The target is a bacterial protein annotated as a nucleotidyltransferase substrate-binding protein. Its binding site is a mostly helical surface that mixes charged side chains with nonpolar ones. The binder is a 75-residue minibinder that meets it with two helices and the loop between them.

Target sequence: MRKSEVVLKIQAFERALERLKEAVERAVDDLDKDGVIQRFEFTVELLWKTLKAVLEYHGVECYSPRNCIKEAFKANLIDDDEIIFDMLEDRNLSSHVYSKEMSEKIFERIKNVYLEYLERLDLRARL

Starting binder: RDIIERFERFLADLQEMFLLGDGDFDADDFLDYARAFADRLSTSATPGERERLRELFERFERALRELEEERRRRQ

Modelled complex:
Amino acid sequence: MRKSEVVLKIQAFERALERLKEAVERAVDDLDKDGVIQRFEFTVELLWKTLKAVLEYHGVECYSPRNCIKEAFKANLIDDDEIIFDMLEDRNLSSHVYSKEMSEKIFERIKNVYLEYLERLDLRARL
Amino acid sequence: RDIIERFERFLADLQEMFLLGDGDFDADDFLDYARAFADRLSTSATPGERERLRELFERFERALRELEEERRRRQ
């Protein structure tokens, strides 16, 4: 994969993260929080696909979300694979977000834990 | 509170990210996320709003399919 193509994937992830941050900042009601959760699901999807592209640029292949996260940790693209595994679990759980209690817990983790970690990632520096 | 405005903004953001990815992400993934959000919004929507959400989703789907097809022609 060309370096320029990997840069574009990183930019798409960064834009998704920016929109997620804006959505978290604006959230006041349950519909806002549903929008945050949906943006989070998408952002996590872009994250592991972007990690896959960076790994492939460096000659490392991976074939699934979990495998790509493990390889990214081994390659020092990320420093905490466990927090990203938690994100994947919440992405999978959110398909049943109609429980208000579950939605609120996922939203709180996005707001107070996941967003902070995602903002610290510097995937461009690892090309 | 405007369900239609929320969905329009969400779709605009998805389309922006699809264009940034330059076709490396599947249109089907974006459509799945749009459908999921439309479904969530529909639980609080009137019948008229549900019809409008469906119309917006269909327009979005056609737009993404067209962009995806244009990318294939360039390769």

Every structure and binding effect here is inferred by computation, not measured.

## Positions 9 and 40

Do R9->D and R40->K together outperform the starting design? No, the two are predicted to bind about alike. On the binder's first helix, D9 removes a positive charge near the target's R26 and only grazes its R39. On the second, K40 stays against the target's D34 but trades Y98 for a hydrogen bond to Q38. Neither change is kept.

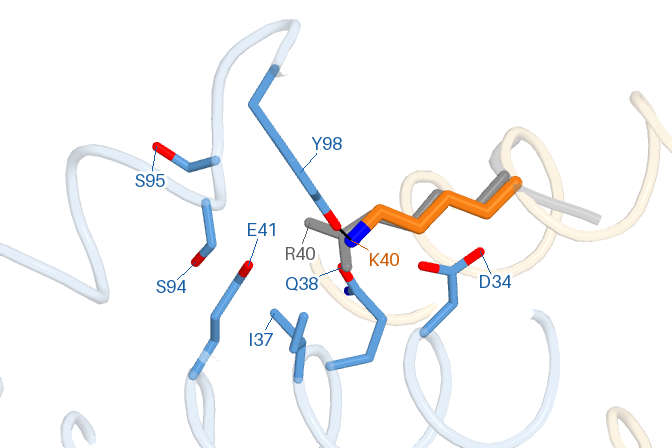
R40->K near the target's D34, Q38 and Y98, with the old side chain gray, the new one orange and target residues blue. In every panel, a dashed line is a polar contact in that particular model; some don't hold up in repeat predictions, and the text doesn't count them.

## Position 39

Does D39->Y make a tighter or a looser binder? Neither, as predicted affinity stays about level. This second-helix position makes no lasting contact with the target as either residue, which probably explains the indifference. D39 stays.

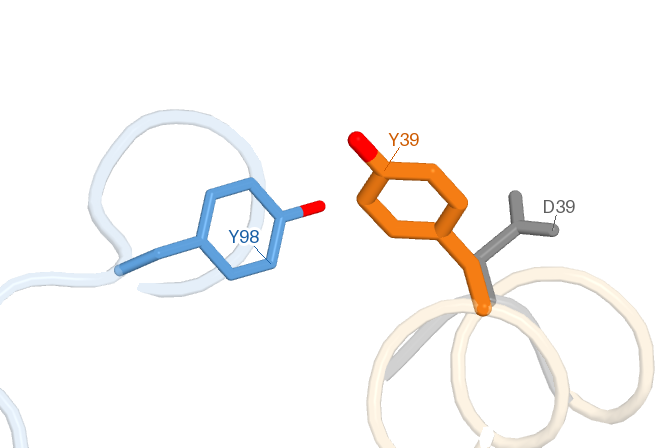
D39->Y, shown with the target's Y98.

## Positions 10 and 16

What do F10->Y and E16->Q do to affinity? They leave it about the same in the prediction. On the first helix, F10 lies against the target's Q38 and R39, whereas Y10 hydrogen bonds to Q38. Q16 replaces salt bridges to the target's R15 and R19 with a hydrogen bond to R19. New polar contacts may offset the lost ones, and the pair is set aside.

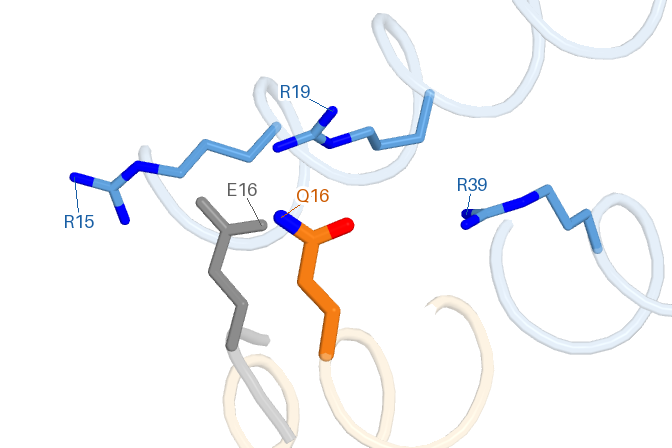
E16->Q beside the target's R15, R19 and R39.

## Positions 17 and 36

Does the binder hold on more tightly with M17->I and A36->T? Yes, predicted binding is far stronger. I17, on the first helix, touches the same target residues as methionine: R15, A16 and F42. On the second helix, T36 rests against the target's Q38, which alanine only brushed. A stiffer side chain at 17 and a fuller one at 36 could both help, but their effects cannot be separated. Both carry forward into the best design so far.

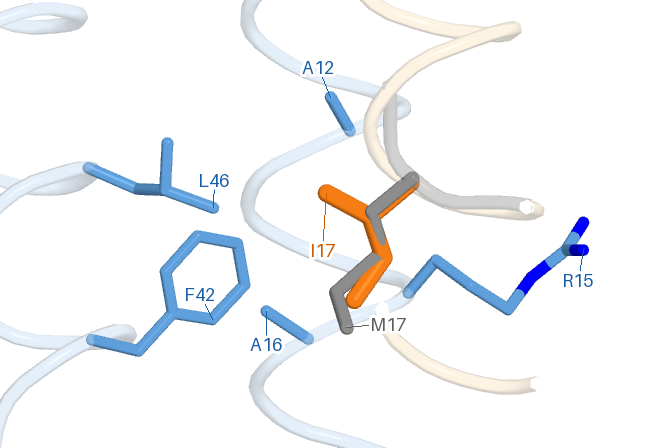
M17->I among the target's R15, A16 and F42.

## Position 10

Does F10->L outperform the best design so far? No, it is predicted to underperform. Leucine still reaches the target's Q38 but loses R39, and the binder shifts, taking its T36 off Q38. Since tyrosine was tolerated here alongside another change, this spot seems to favor an aromatic ring. F10 stays.

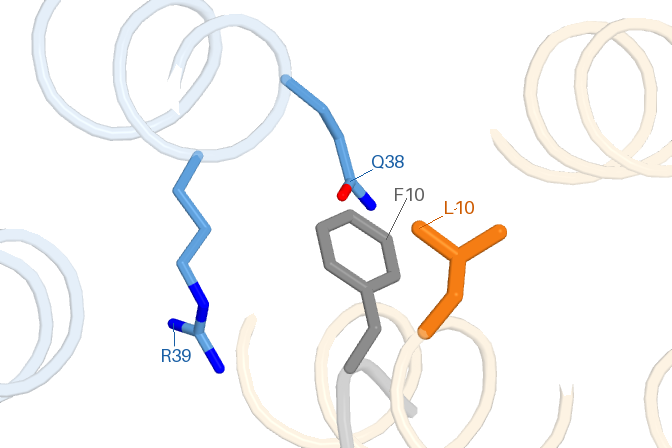
F10->L next to the target's Q38 and R39.

## Position 33

Is the Y33->M design tighter or looser? It is expected to be looser. From the second helix, Y33 lies against the target's E41 and F42. Methionine keeps F42 and swaps E41 for E45, but a flexible chain probably covers this surface less well than a flat ring. The change is dropped.

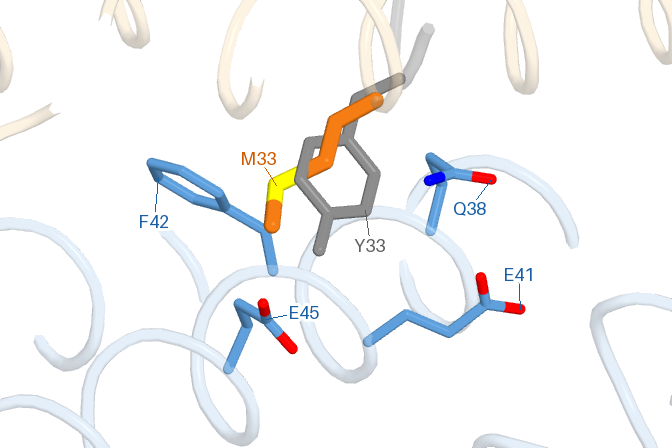
Y33->M with the target's E41, F42 and E45.

## Positions 10 and 40

What does combining F10->L with R40->F do to affinity? It lowers predicted affinity sharply, and the binder has no reliable modelled placement. In the best design so far, F10 covers the target's Q38 and R39. R40 touches the target's D34 and Y98, forms a salt bridge with E41 and hydrogen bonds to the S94 backbone. Disturbing both areas may be too much, though there are no dependable new contacts to examine. Neither change is kept.

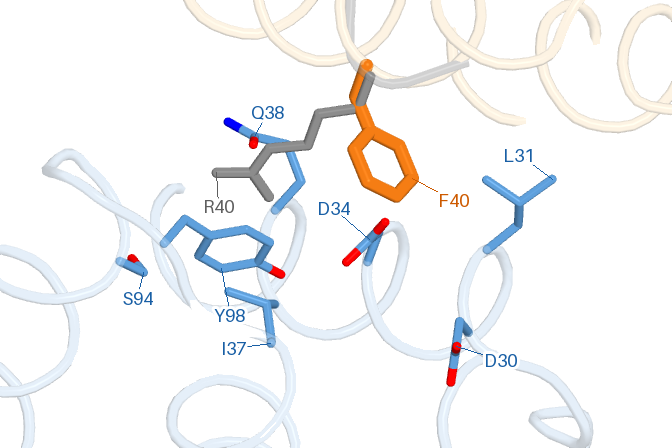
R40->F, laid onto the earlier design's pose, near the target's D34, S94 and Y98.

## Position 16

Does E16->R bind more tightly than the best design so far? No, modelled binding is weaker. The glutamate forms salt bridges with the target's R15 and R19, while arginine puts a positive charge beside R15. Neutral glutamine was tolerated in an earlier pair, so repulsion may matter more than the lost bridges. E16 remains.

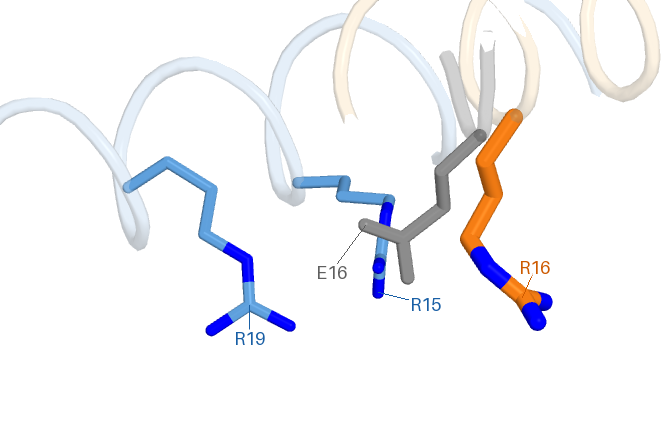
E16->R facing the target's R15 and R19.

## Position 24

Does D24->Y outperform the best design so far? No, their computed binding is similar. In the binder's loop, D24 forms a salt bridge with the target's K9. Tyrosine gives that up but lies against E5 and K9 and makes a backbone hydrogen bond to K9, apparently an even trade. D24 is retained.

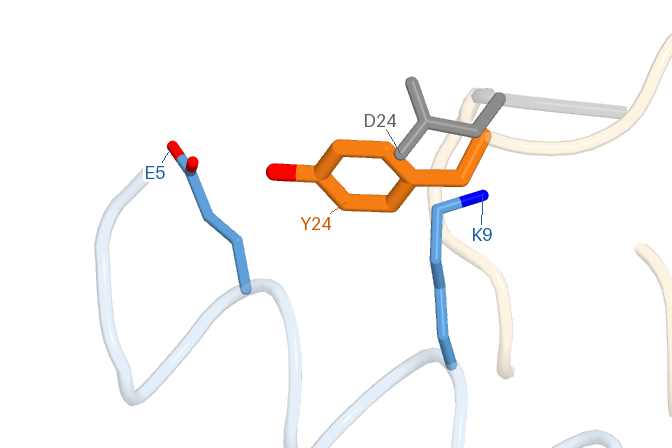
D24->Y alongside the target's E5 and K9.

## Position 37

Does F37->I tighten or loosen binding? It loosens it greatly in the prediction. From the second helix, F37 lies over the target's D34, G35 and Q38, where glycine's lack of a side chain leaves room for a ring. Isoleucine hardly reaches L31 and D34, and the binder moves, pulling its L14 off the target's F42. The smaller side chain probably cannot fill the space, so F37 stays.

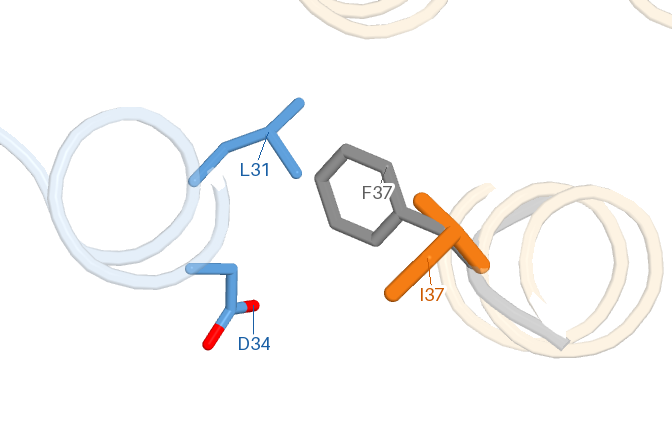
F37->I near the target's L31 and D34, with the old binder laid onto the new pose.

## Position 14

What does L14->Q do to affinity? It brings a large predicted drop. On the first helix, L14 sits against the target's F42, a natural nonpolar match. Glutamine hydrogen bonds to Q38 instead, and the binder shifts so that its F10 loses the target's Q38 and R39. The hydrogen bond seems a poor substitute for hydrophobic contact, and L14 is kept.

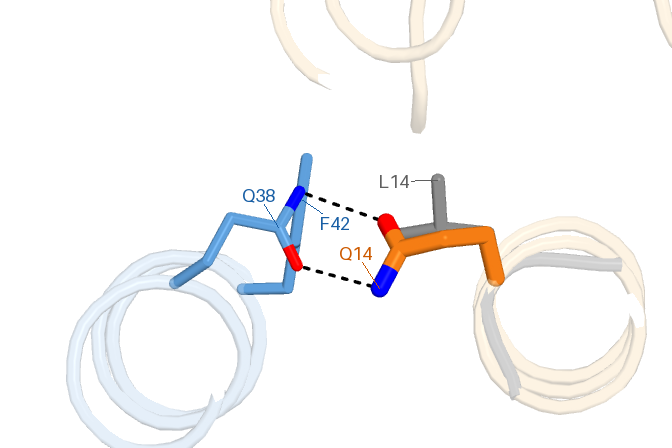
L14->Q with the target's Q38 and F42, the old binder laid onto the new pose.

## Position 40

Does R40->F on its own bind more tightly? No, predicted binding is far weaker. The ring touches the target's D34 and Q38, but the E41 salt bridge, S94 hydrogen bond and Y98 contact disappear. Lysine was tolerated in an earlier pair, which suggests this acidic patch wants a positive, hydrogen-bonding side chain. R40 stays.

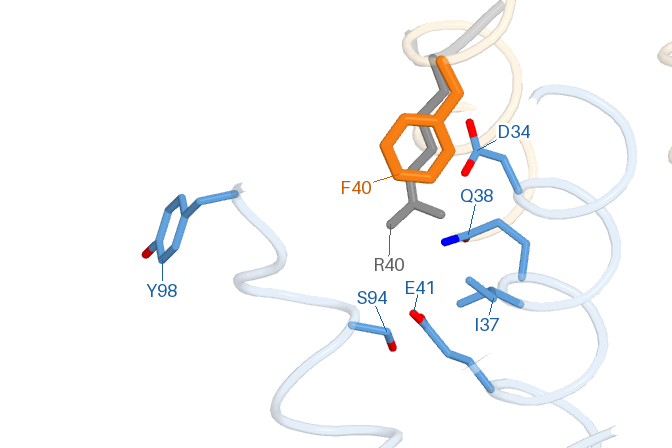
R40->F among the target's D34, Q38, E41, S94 and Y98.

## Position 6

Does R6->K outperform the best design so far? Yes, it is predicted to bind better. At this first-helix position, both residues form salt bridges with the target's D29 and D32 and touch L31. Positive charge suits those aspartates, but the contacts do not explain lysine's advantage. K6 carries forward.

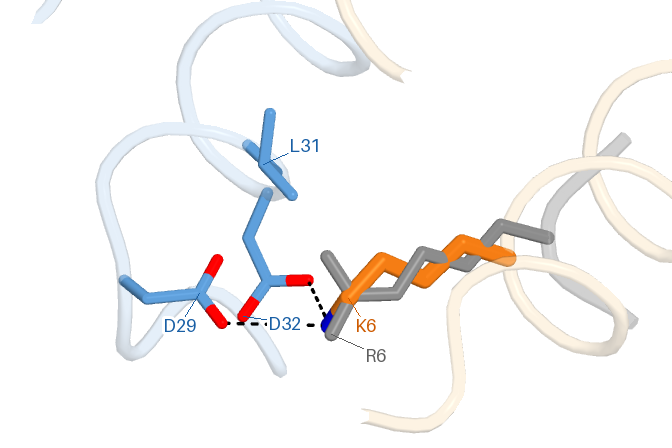
R6->K beside the target's D29, L31 and D32.

## Position 41

Is the binder tighter or looser with L41->A? It is modelled as tighter. Alanine, on the second helix, still touches the target's L31. The binder's F37 now reaches L31 too, while leaving D34, and its K6 settles against the target's D32. Less bulk may let these neighbors seat better. A41 joins the best design so far.

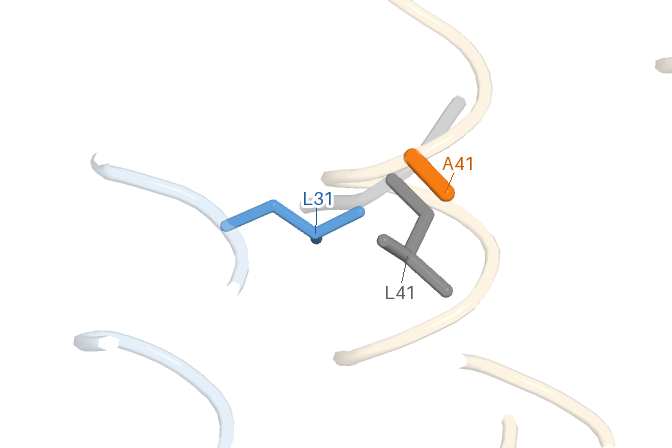
L41->A against the target's L31.

## Position 24 again

What does D24->P do to affinity? It lowers it in the prediction. By now, D24 has a salt bridge to the target's K9, contact with L46 and K49, and a backbone hydrogen bond to K49. Proline only rests against K49. Since tyrosine was tolerated, the likely cost is lost reach to K9 or a constrained loop, more than lost charge. D24 stays.

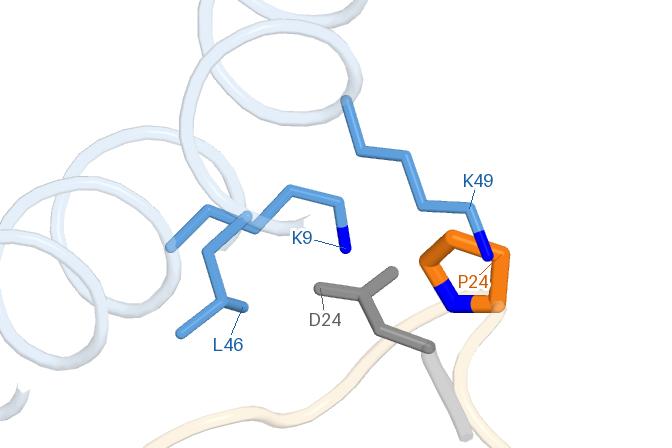
D24->P near the target's K9, L46 and K49.

## Position 37 again

Does F37->L bind more tightly than the best design so far? No, it is expected to bind far more weakly. The ring lies against the target's L31 and G35, while leucine only skims L31, D34 and G35. As with isoleucine, being hydrophobic seems insufficient without the ring's size and shape. F37 is kept.

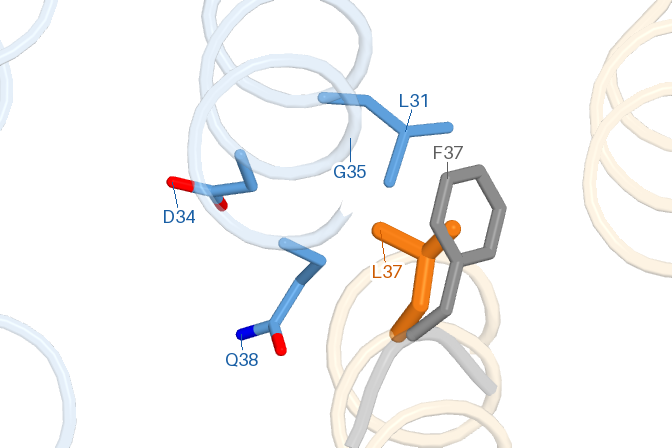
F37->L by the target's L31, D34 and G35.

## What this target wants

The best design overall carries R6->K, M17->I, A36->T and L41->A, and is predicted to bind far better than the start.

Final binder: RDIIEKFERFLADLQEIFLLGDGDFDADDFLDYARTFADRASTSATPGERERLRELFERFERALRELEEERRRRQ

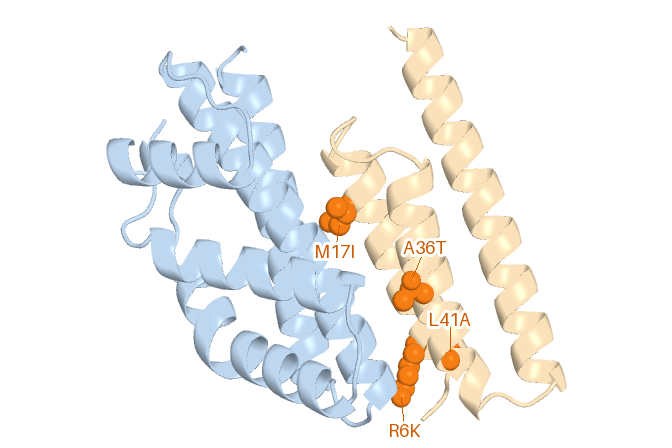
The final complex, with the target pale blue, the binder pale orange and side chains that differ from the start as orange spheres.

The predictions favor a nonpolar center. The binder's L14, I17 and Y33 gather around the target's F42, with I17 supported only as a pair with T36, which meets the target's Q38. Aromatic rings are preferred at binder position 33, at 10 over the target's Q38 and R39, and especially at 37 over its G35. Nearby, small A41 suits the target's L31.

Around that center, the predictions favor complementary charges: the binder's K6 at the target's D29 and D32, its R40 near D34, and its E16 at R15 and R19. Binder position 24 accepts aspartate or tyrosine, both of which reach the target's K9.

They disfavor aliphatic replacements for those rings, polar glutamine at binder position 14, positive charge at 16, proline at 24 and phenylalanine at 40.